How can a small protein grip a surface where oily side chains lie among acidic and polar ones? Covering the oily groups is generally favorable, but any polar group stripped of its water needs a new partner. That is the problem posed by this site on a DUF4258 domain-containing protein from Thermaceae.

The target sequence, which may be one domain of the protein: MKKLRRLEDLLPHLKEGRYRLGPHVAKHMLQEGFTELDVLKALEWGRELAIYPEDGRMLVLGYMVFPPRLRLPLHVVLDYTPPRRVDIVTAFIPKEPHRVYSRSRLAALLRFDGALEEVRWSLKEARARYALD

The starting design, a 73-residue minibinder: MKKIRLIGWILLKREAQRKGDKKFAKKADKKIEASKAADPELKKLYEAIMKANMSDEELEELRAKEVEKVFSQ

Here is the predicted structure of the unmutated complex.
């Protein structure tokens, strides 16, 4: 059992640059066209959707905000086991912003990244945004 | 949409360059070059961005305007 933490406990690490971006985040950034800054801003005002104490992980819902009224959701998975940093395991644009995943489904999403696509844009039109031929 | 991705990849390349991550910057650059090669309108947009020497903040605003176009009817 990992020591339990809350998002607010992790924000100082994020603000001070004490975090690492995992390869899944990098892959999604290249595929979906969002940036590391987009992820950090989404976390700053993010909401905990689930905590996985056995793994020391957290699922956060945040948003990329596009004025005047449009925002796109991000799901961000954090590993909070490091005592003085935060590992950002993955981030992606979910189909359903408030979807919560079981531990096994989250593990499958991380293992089969890109091949097991269970979450998509929250807006129907977002699919066309990534349909380059 | 393609414009949204192009702007995002430009921002990603700039982030990678600031961190000294040359390999990731090259991956982002490949996405940019593929976009320009595939669509003259994207090439034109890219050239306009570079000629105007747009800052990251200006690029974020431009991306937001493109997102608004896609999601407004």

All structures and binding effects here are inferred by computation, not observed in experiments. The starting design has no reliably modelled position on the target. Each round mutates the best design so far and is compared with it.

## Round 1: positions 12, 35, 67 and 71

What happens when the binder takes L12→I in helix 1, S35→A in helix 2, and V67→L and F71→L in helix 4, with no known contacts to go on?

Together they are predicted to strengthen binding greatly, and all four are kept. Binder I12 lies against target M29, G33, F34 and T35. Binder L67 meets target F66, L70 and L72, binder L71 joins it at L70, and binder A35 has no lasting partner. The aliphatic side chains probably fit two largely hydrophobic patches, though no single mutation can take the credit.

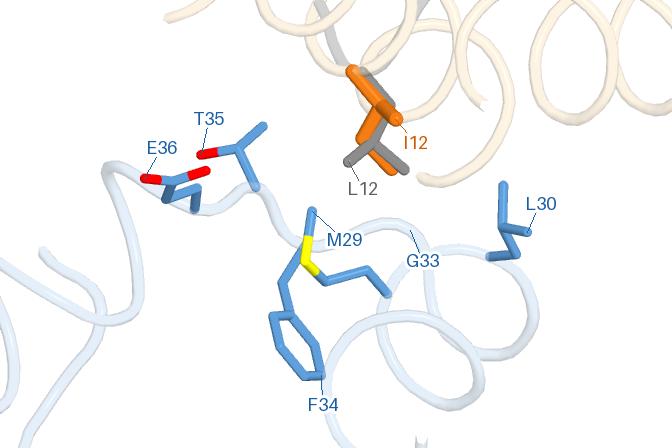
L12→I near target M29, G33, F34 and T35, with the old side chain gray, the new one orange and target residues blue. Each close-up shows one of several predicted models, with close polar atoms joined by dashes; a bond that most other predictions lack is treated as absent in the text.

## Round 2: positions 24 and 68

Binder F24, in helix 2, covers target A26, M29 and L30, while binder E68, in helix 4, leans on target L70. What follows from F24→A and E68→F?

The pair is predicted to weaken binding sharply and is dropped. The binder can no longer be placed reliably. Losing the ring at 24 may uncover a hydrophobic patch, but the new bulk at 68 could also contribute.

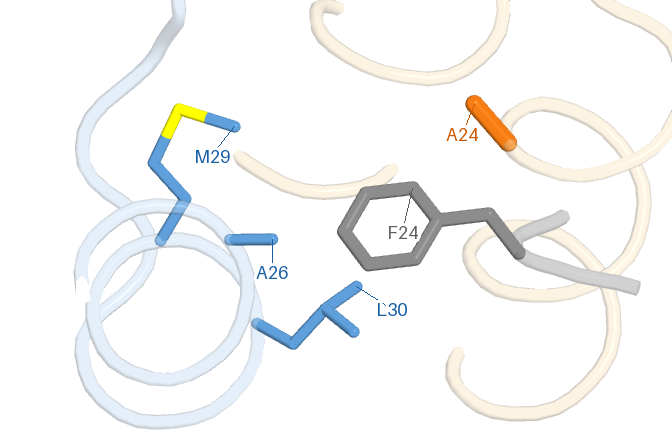
F24→A beside target A26, M29 and L30.

## Round 3: positions 23 and 27

In binder helix 2, K23 has no consistent partner and K27 rests on target L30. Does reversing both charges, with K23→E and K27→E, matter?

It is predicted to strengthen binding, so both mutations carry forward. Binder E23 remains free and E27 still meets target L30. The contacts do not explain the gain; a shift in overall charge is one possibility.

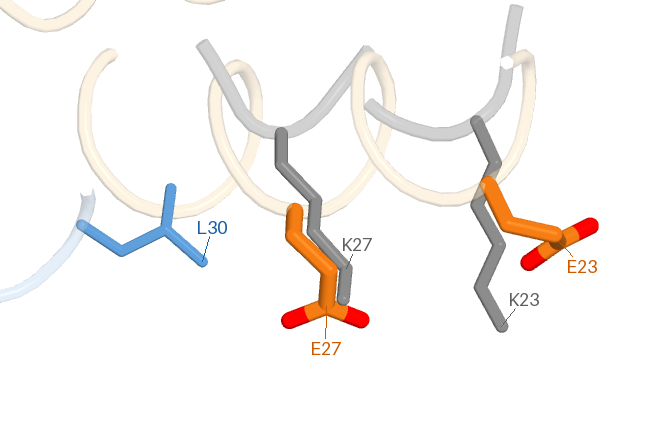
K27→E and K23→E, with target L30.

## Round 4: position 68

Binder E68 is a charged residue lying against oily target L70. How does E68→I fare?

This mutation is predicted to weaken binding, and glutamate stays. The isoleucine only grazes target P67, P68 and L70, although binder V70 gains contact with target L123. Glutamate's flexible carbon stem may lie along the leucine more easily than a branched side chain can.

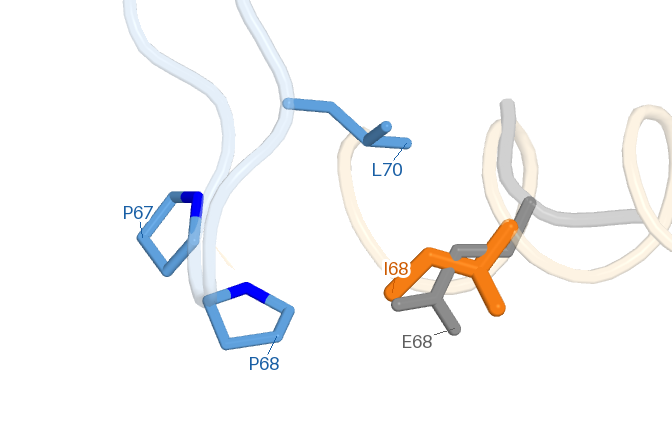
E68→I near target P67, P68 and L70.

## Round 5: positions 8, 11, 64 and 73

In binder helix 1, G8 brushes target G33 and T35, and L11 rests on that same threonine. Binder A64, in helix 4, meets target F66, and the binder's terminal Q73 skims target L123 and R127. What do G8→S, L11→Q, A64→L and Q73→L do?

They are predicted to weaken binding greatly, and none is kept. No dependable complex emerges. Crowding at 8 or 64 and lost hydrophobic contact at 11 are all plausible causes.

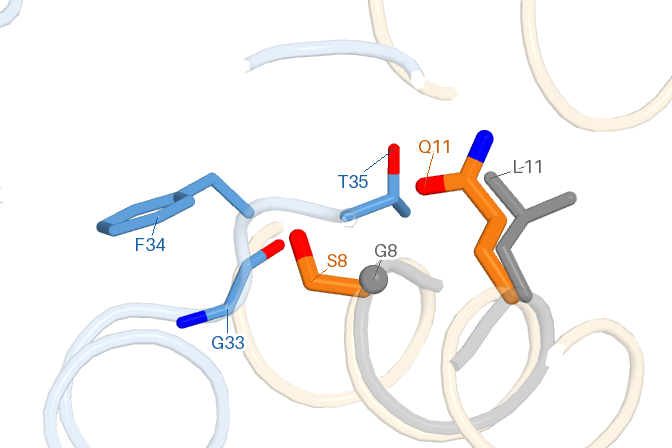
G8→S and L11→Q in an overlay with target G33, F34 and T35.

## Round 6: positions 67 and 71

Binder L67 sits among target F66, L70 and L72. Binder L71 touches target L70 and A126, and its backbone hydrogen-bonds to target R127. What comes of L67→I with L71→N?

Binding is predicted to weaken severely, so both leucines remain. The variant has no clear placement. Branching closer to the backbone at 67 and adding a polar amide at 71 probably disturb the hydrophobic cluster, in unknown shares.

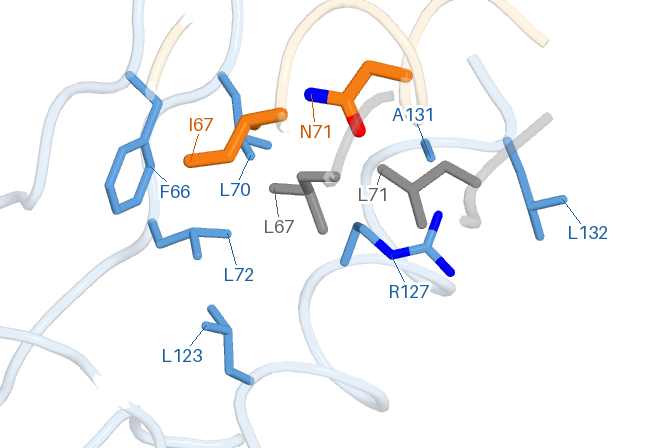
L67→I and L71→N with target F66, L70, L72 and R127.

## Round 7: position 73

The binder's Q73 only skims target L123 and R127. What does a large ring, Q73→W, bring?

It is predicted to weaken binding greatly and is set aside. The tryptophan lies against target R127, but binder E15 loses its contacts with target T35 and E36, including a hydrogen bond to the E36 backbone. The ring may shift the binder, trading one part of the interface for another.

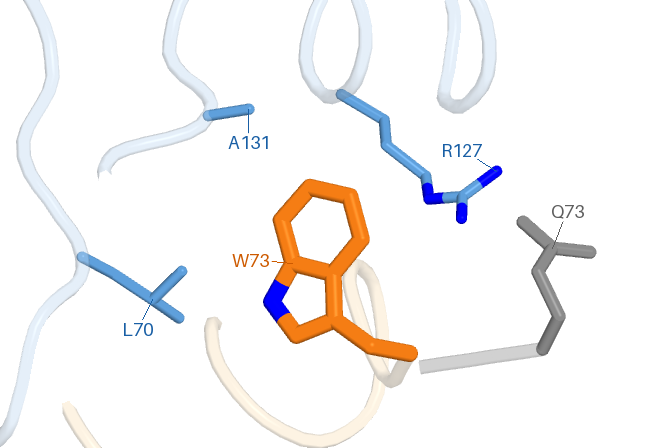
Q73→W in an overlay with target L70, R127 and A131.

## Round 8: positions 24 and 63

Binder F24 covers target A26, M29 and L30. Binder R63, in helix 4, forms a salt bridge with target D38 and touches target F66. What is the effect of F24→P and R63→A?

The combination is predicted to weaken binding sharply and is discarded. No convincing docked arrangement remains. Proline may distort helix 2 while alanine removes the charge pair, and either could account for the loss.

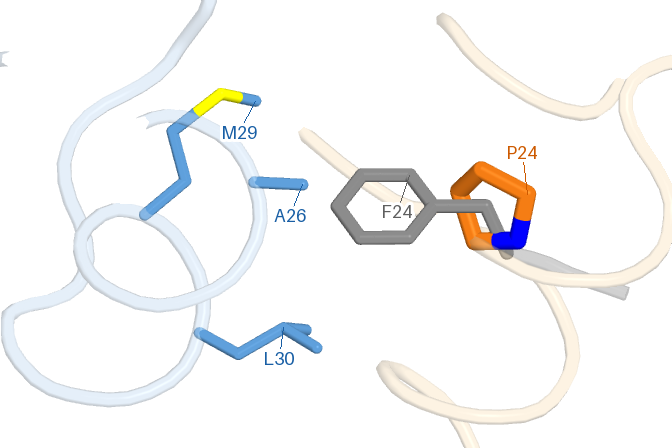
F24→P in an overlay with target A26, M29 and L30.

## Round 9: position 1

Binder M1, in the opening loop, touches target W121. Does M1→L make a difference?

The swap is predicted to weaken binding, so methionine is retained. Leucine makes no lasting target contact, perhaps because it lacks the reach and flexibility that bring methionine to the ring.

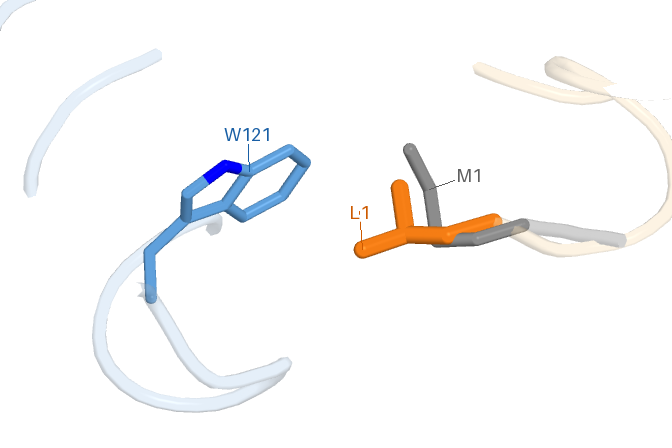
M1→L with target W121.

## Round 10: position 12

Binder I12 contacts target M29, G33, F34 and T35. What if I12→V trims away one carbon?

Predicted binding is about the same, and isoleucine stays. Valine keeps target M29 and T35 but loses G33 and F34, while binder W9 picks up target G33. The similar branched shape, helped by that neighbor, seems to suffice.

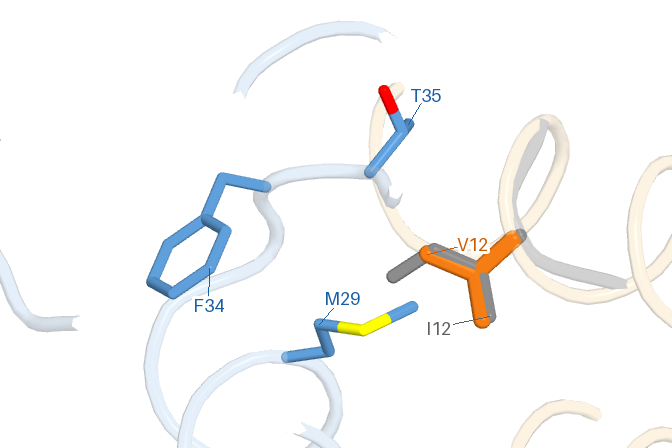
I12→V in an overlay with target M29, F34 and T35.

## Round 11: positions 28 and 71

Binder A28, in helix 2, grazes target L30, while binder L71 meets target L70 and A126 and hydrogen-bonds to R127. Where do A28→G and L71→F lead?

They are predicted to weaken binding and are not adopted. Glycine still grazes target L30; phenylalanine touches target L70 and R127, without the A126 contact or the backbone hydrogen bond. The ring may fit less well, or glycine may loosen its helix.

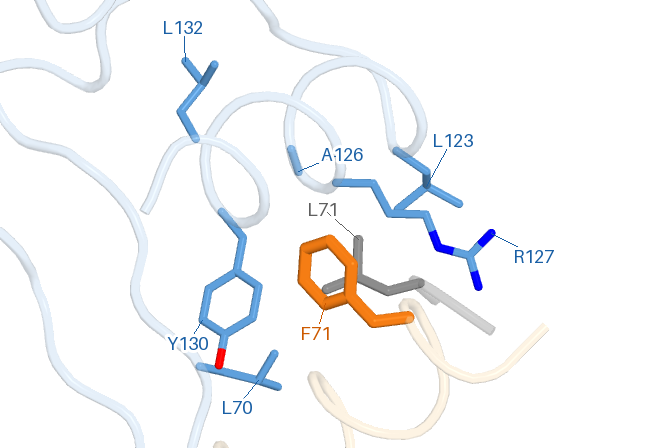
L71→F near target L70, A126 and R127.

## Round 12: position 8

Binder G8 has no side chain and lightly touches target G33 and T35. How does the complex respond to G8→Q?

This one mutation is predicted to weaken binding greatly, and glycine is kept. The binder docks differently, with the glutamine against target F112 and hydrogen-bonded to the backbone of target G114. The earlier arrangement probably leaves too little room for it.

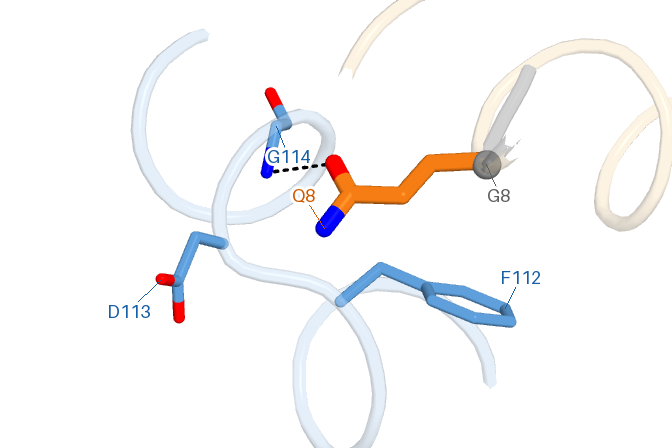
G8→Q in an overlay with target F112, D113 and G114.

## Round 13: position 9

Binder W9, in helix 1, rests on target L30 and hydrogen-bonds to its backbone. What results from W9→L?

The mutation is predicted to strengthen binding and joins the best design so far. Leucine still touches target L30, and binder R5 now hydrogen-bonds to the backbones of target L30 and Q31. Meanwhile R5 leaves target E32, and binder E27 eases away from target L30. The smaller side chain may let the arginine take over tryptophan's polar role.

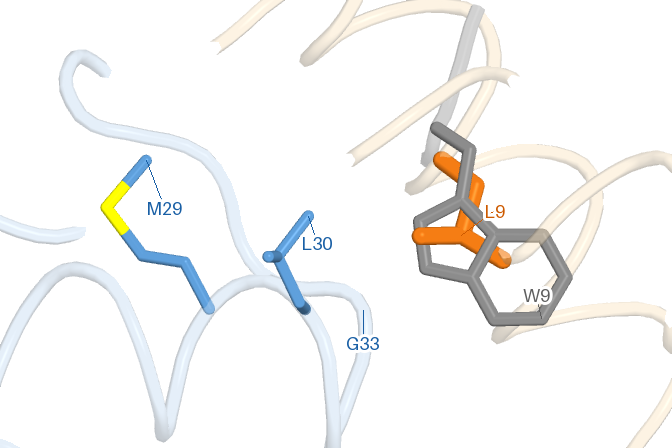
W9→L beside target M29, L30 and G33.

## Round 14: positions 9, 12, 63 and 64

Binder L9 touches target L30, and binder I12 spans target M29 and G33 to T35. Binder R63 and A64 meet target F66, with the arginine also pairing with target D38. What about L9→Y, I12→A, R63→L and A64→E together?

Binding is predicted to weaken greatly, and all four are dropped. The binder's location becomes uncertain. Likely contributors include reduced packing at 12, the missing salt bridge and a charge beside target F66.

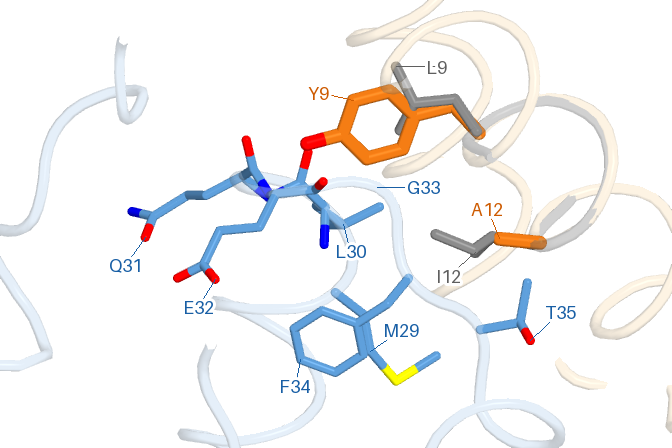
I12→A and L9→Y in an overlay with target M29 through T35.

## Round 15: positions 17 and 31

Binder Q17, in helix 1, has no regular partner, and binder K31, in helix 2, lies on target L30. Do Q17→E and K31→A shift the balance?

They are predicted to leave binding essentially unchanged and are not carried forward. Neither new residue holds a target contact, while binder R5 gains one with target G33. The lysine's contact appears dispensable, or is compensated.

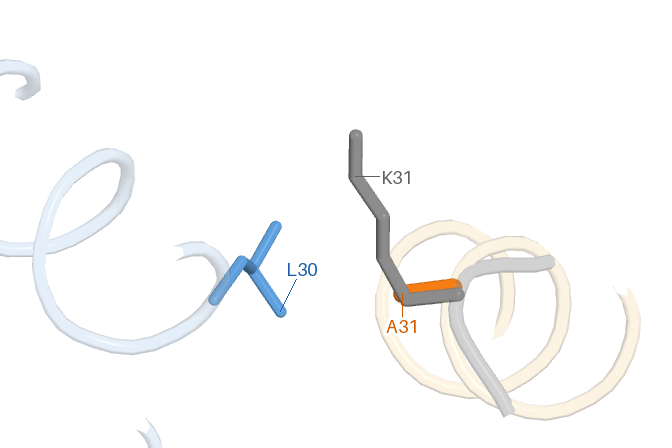
K31→A with target L30.

## Round 16: position 64

Binder A64 sits against target F66. What does a larger hydrophobic group, A64→I, do here?

It is predicted to weaken binding, so alanine remains. Isoleucine still meets target F66 and binder R5 gains target E32, but binder E15 loses its hydrogen bond and packing with target E36. The bulk may tilt the binder, at a cost that outweighs separating those two negative charges.

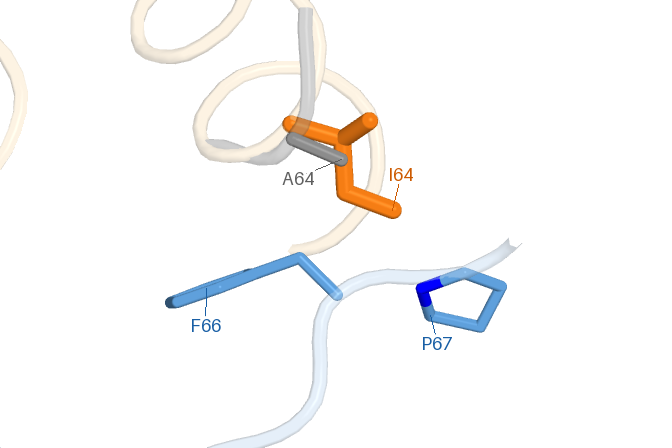
A64→I beside target F66 and P67.

## Round 17: positions 12, 24, 27 and 28

Binder I12 meets target M29 and G33 to T35, binder F24 covers target A26, M29 and L30, and binder E27 and A28 brush target L30. How do I12→N, F24→L, E27→A and A28→E turn out?

The set is predicted to weaken binding severely and is rejected. Modelling finds no trustworthy placement. Polar groups at 12 and 28 and the missing ring at 24 may all suit this oily patch poorly, but their effects cannot be separated.

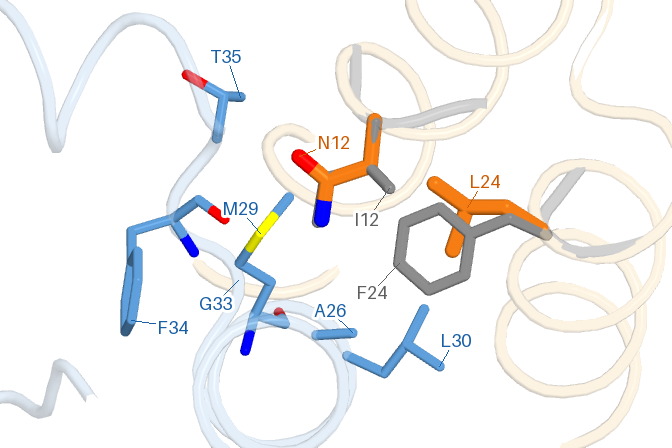
I12→N and F24→L in an overlay with target A26, M29, L30 and F34.

## What this target wants from a binder

The best design overall comes from round 13: MKKIRLIGLILIKREAQRKGDKEFAKEADKKIEAAKAADPELKKLYEAIMKANMSDEELEELRAKELEKVLSQ

It carries W9→L, L12→I, K23→E, K27→E, S35→A, V67→L and F71→L, and is predicted to bind far more strongly than the start, with a confidently modelled interface.

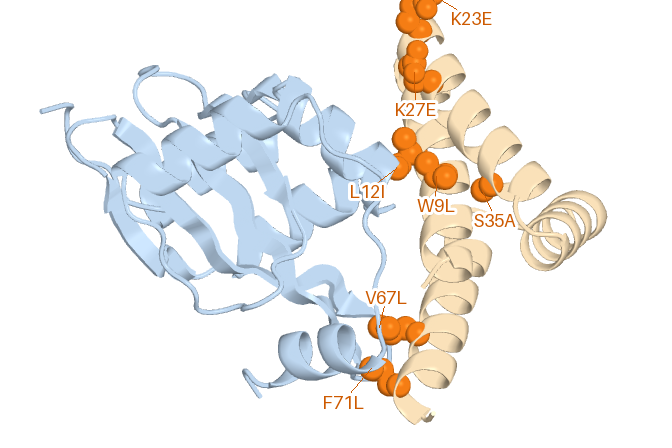
The final complex, with the target pale blue, the binder pale orange and side chains that differ from the start as orange spheres.

The predictions favor well-fitted hydrophobic side chains on two patches. Around target M29, L30 and T35, they favor leucine over tryptophan at binder position 9, isoleucine or valine at 12, and phenylalanine at 24. Around target F66, L70 and L72, they favor leucines at binder positions 67 and 71 and a small alanine at 64. The evidence for 24, 67 and 71 comes only from combined mutations.

Polar contacts frame these patches in the model: binder R5 bonds to the backbone of target L30 and Q31, binder E15 to that of target E36 and L37, and binder K19 and R63 form salt bridges with target E36 and D38, respectively. The predictions also prefer binder M1, E68 and the E23 and E27 pair.

They argue against replacing the main hydrophobic contacts with polar or much smaller residues, and against added bulk at binder positions 8, 64 and 73, where a larger side chain can touch the target yet cost contacts elsewhere.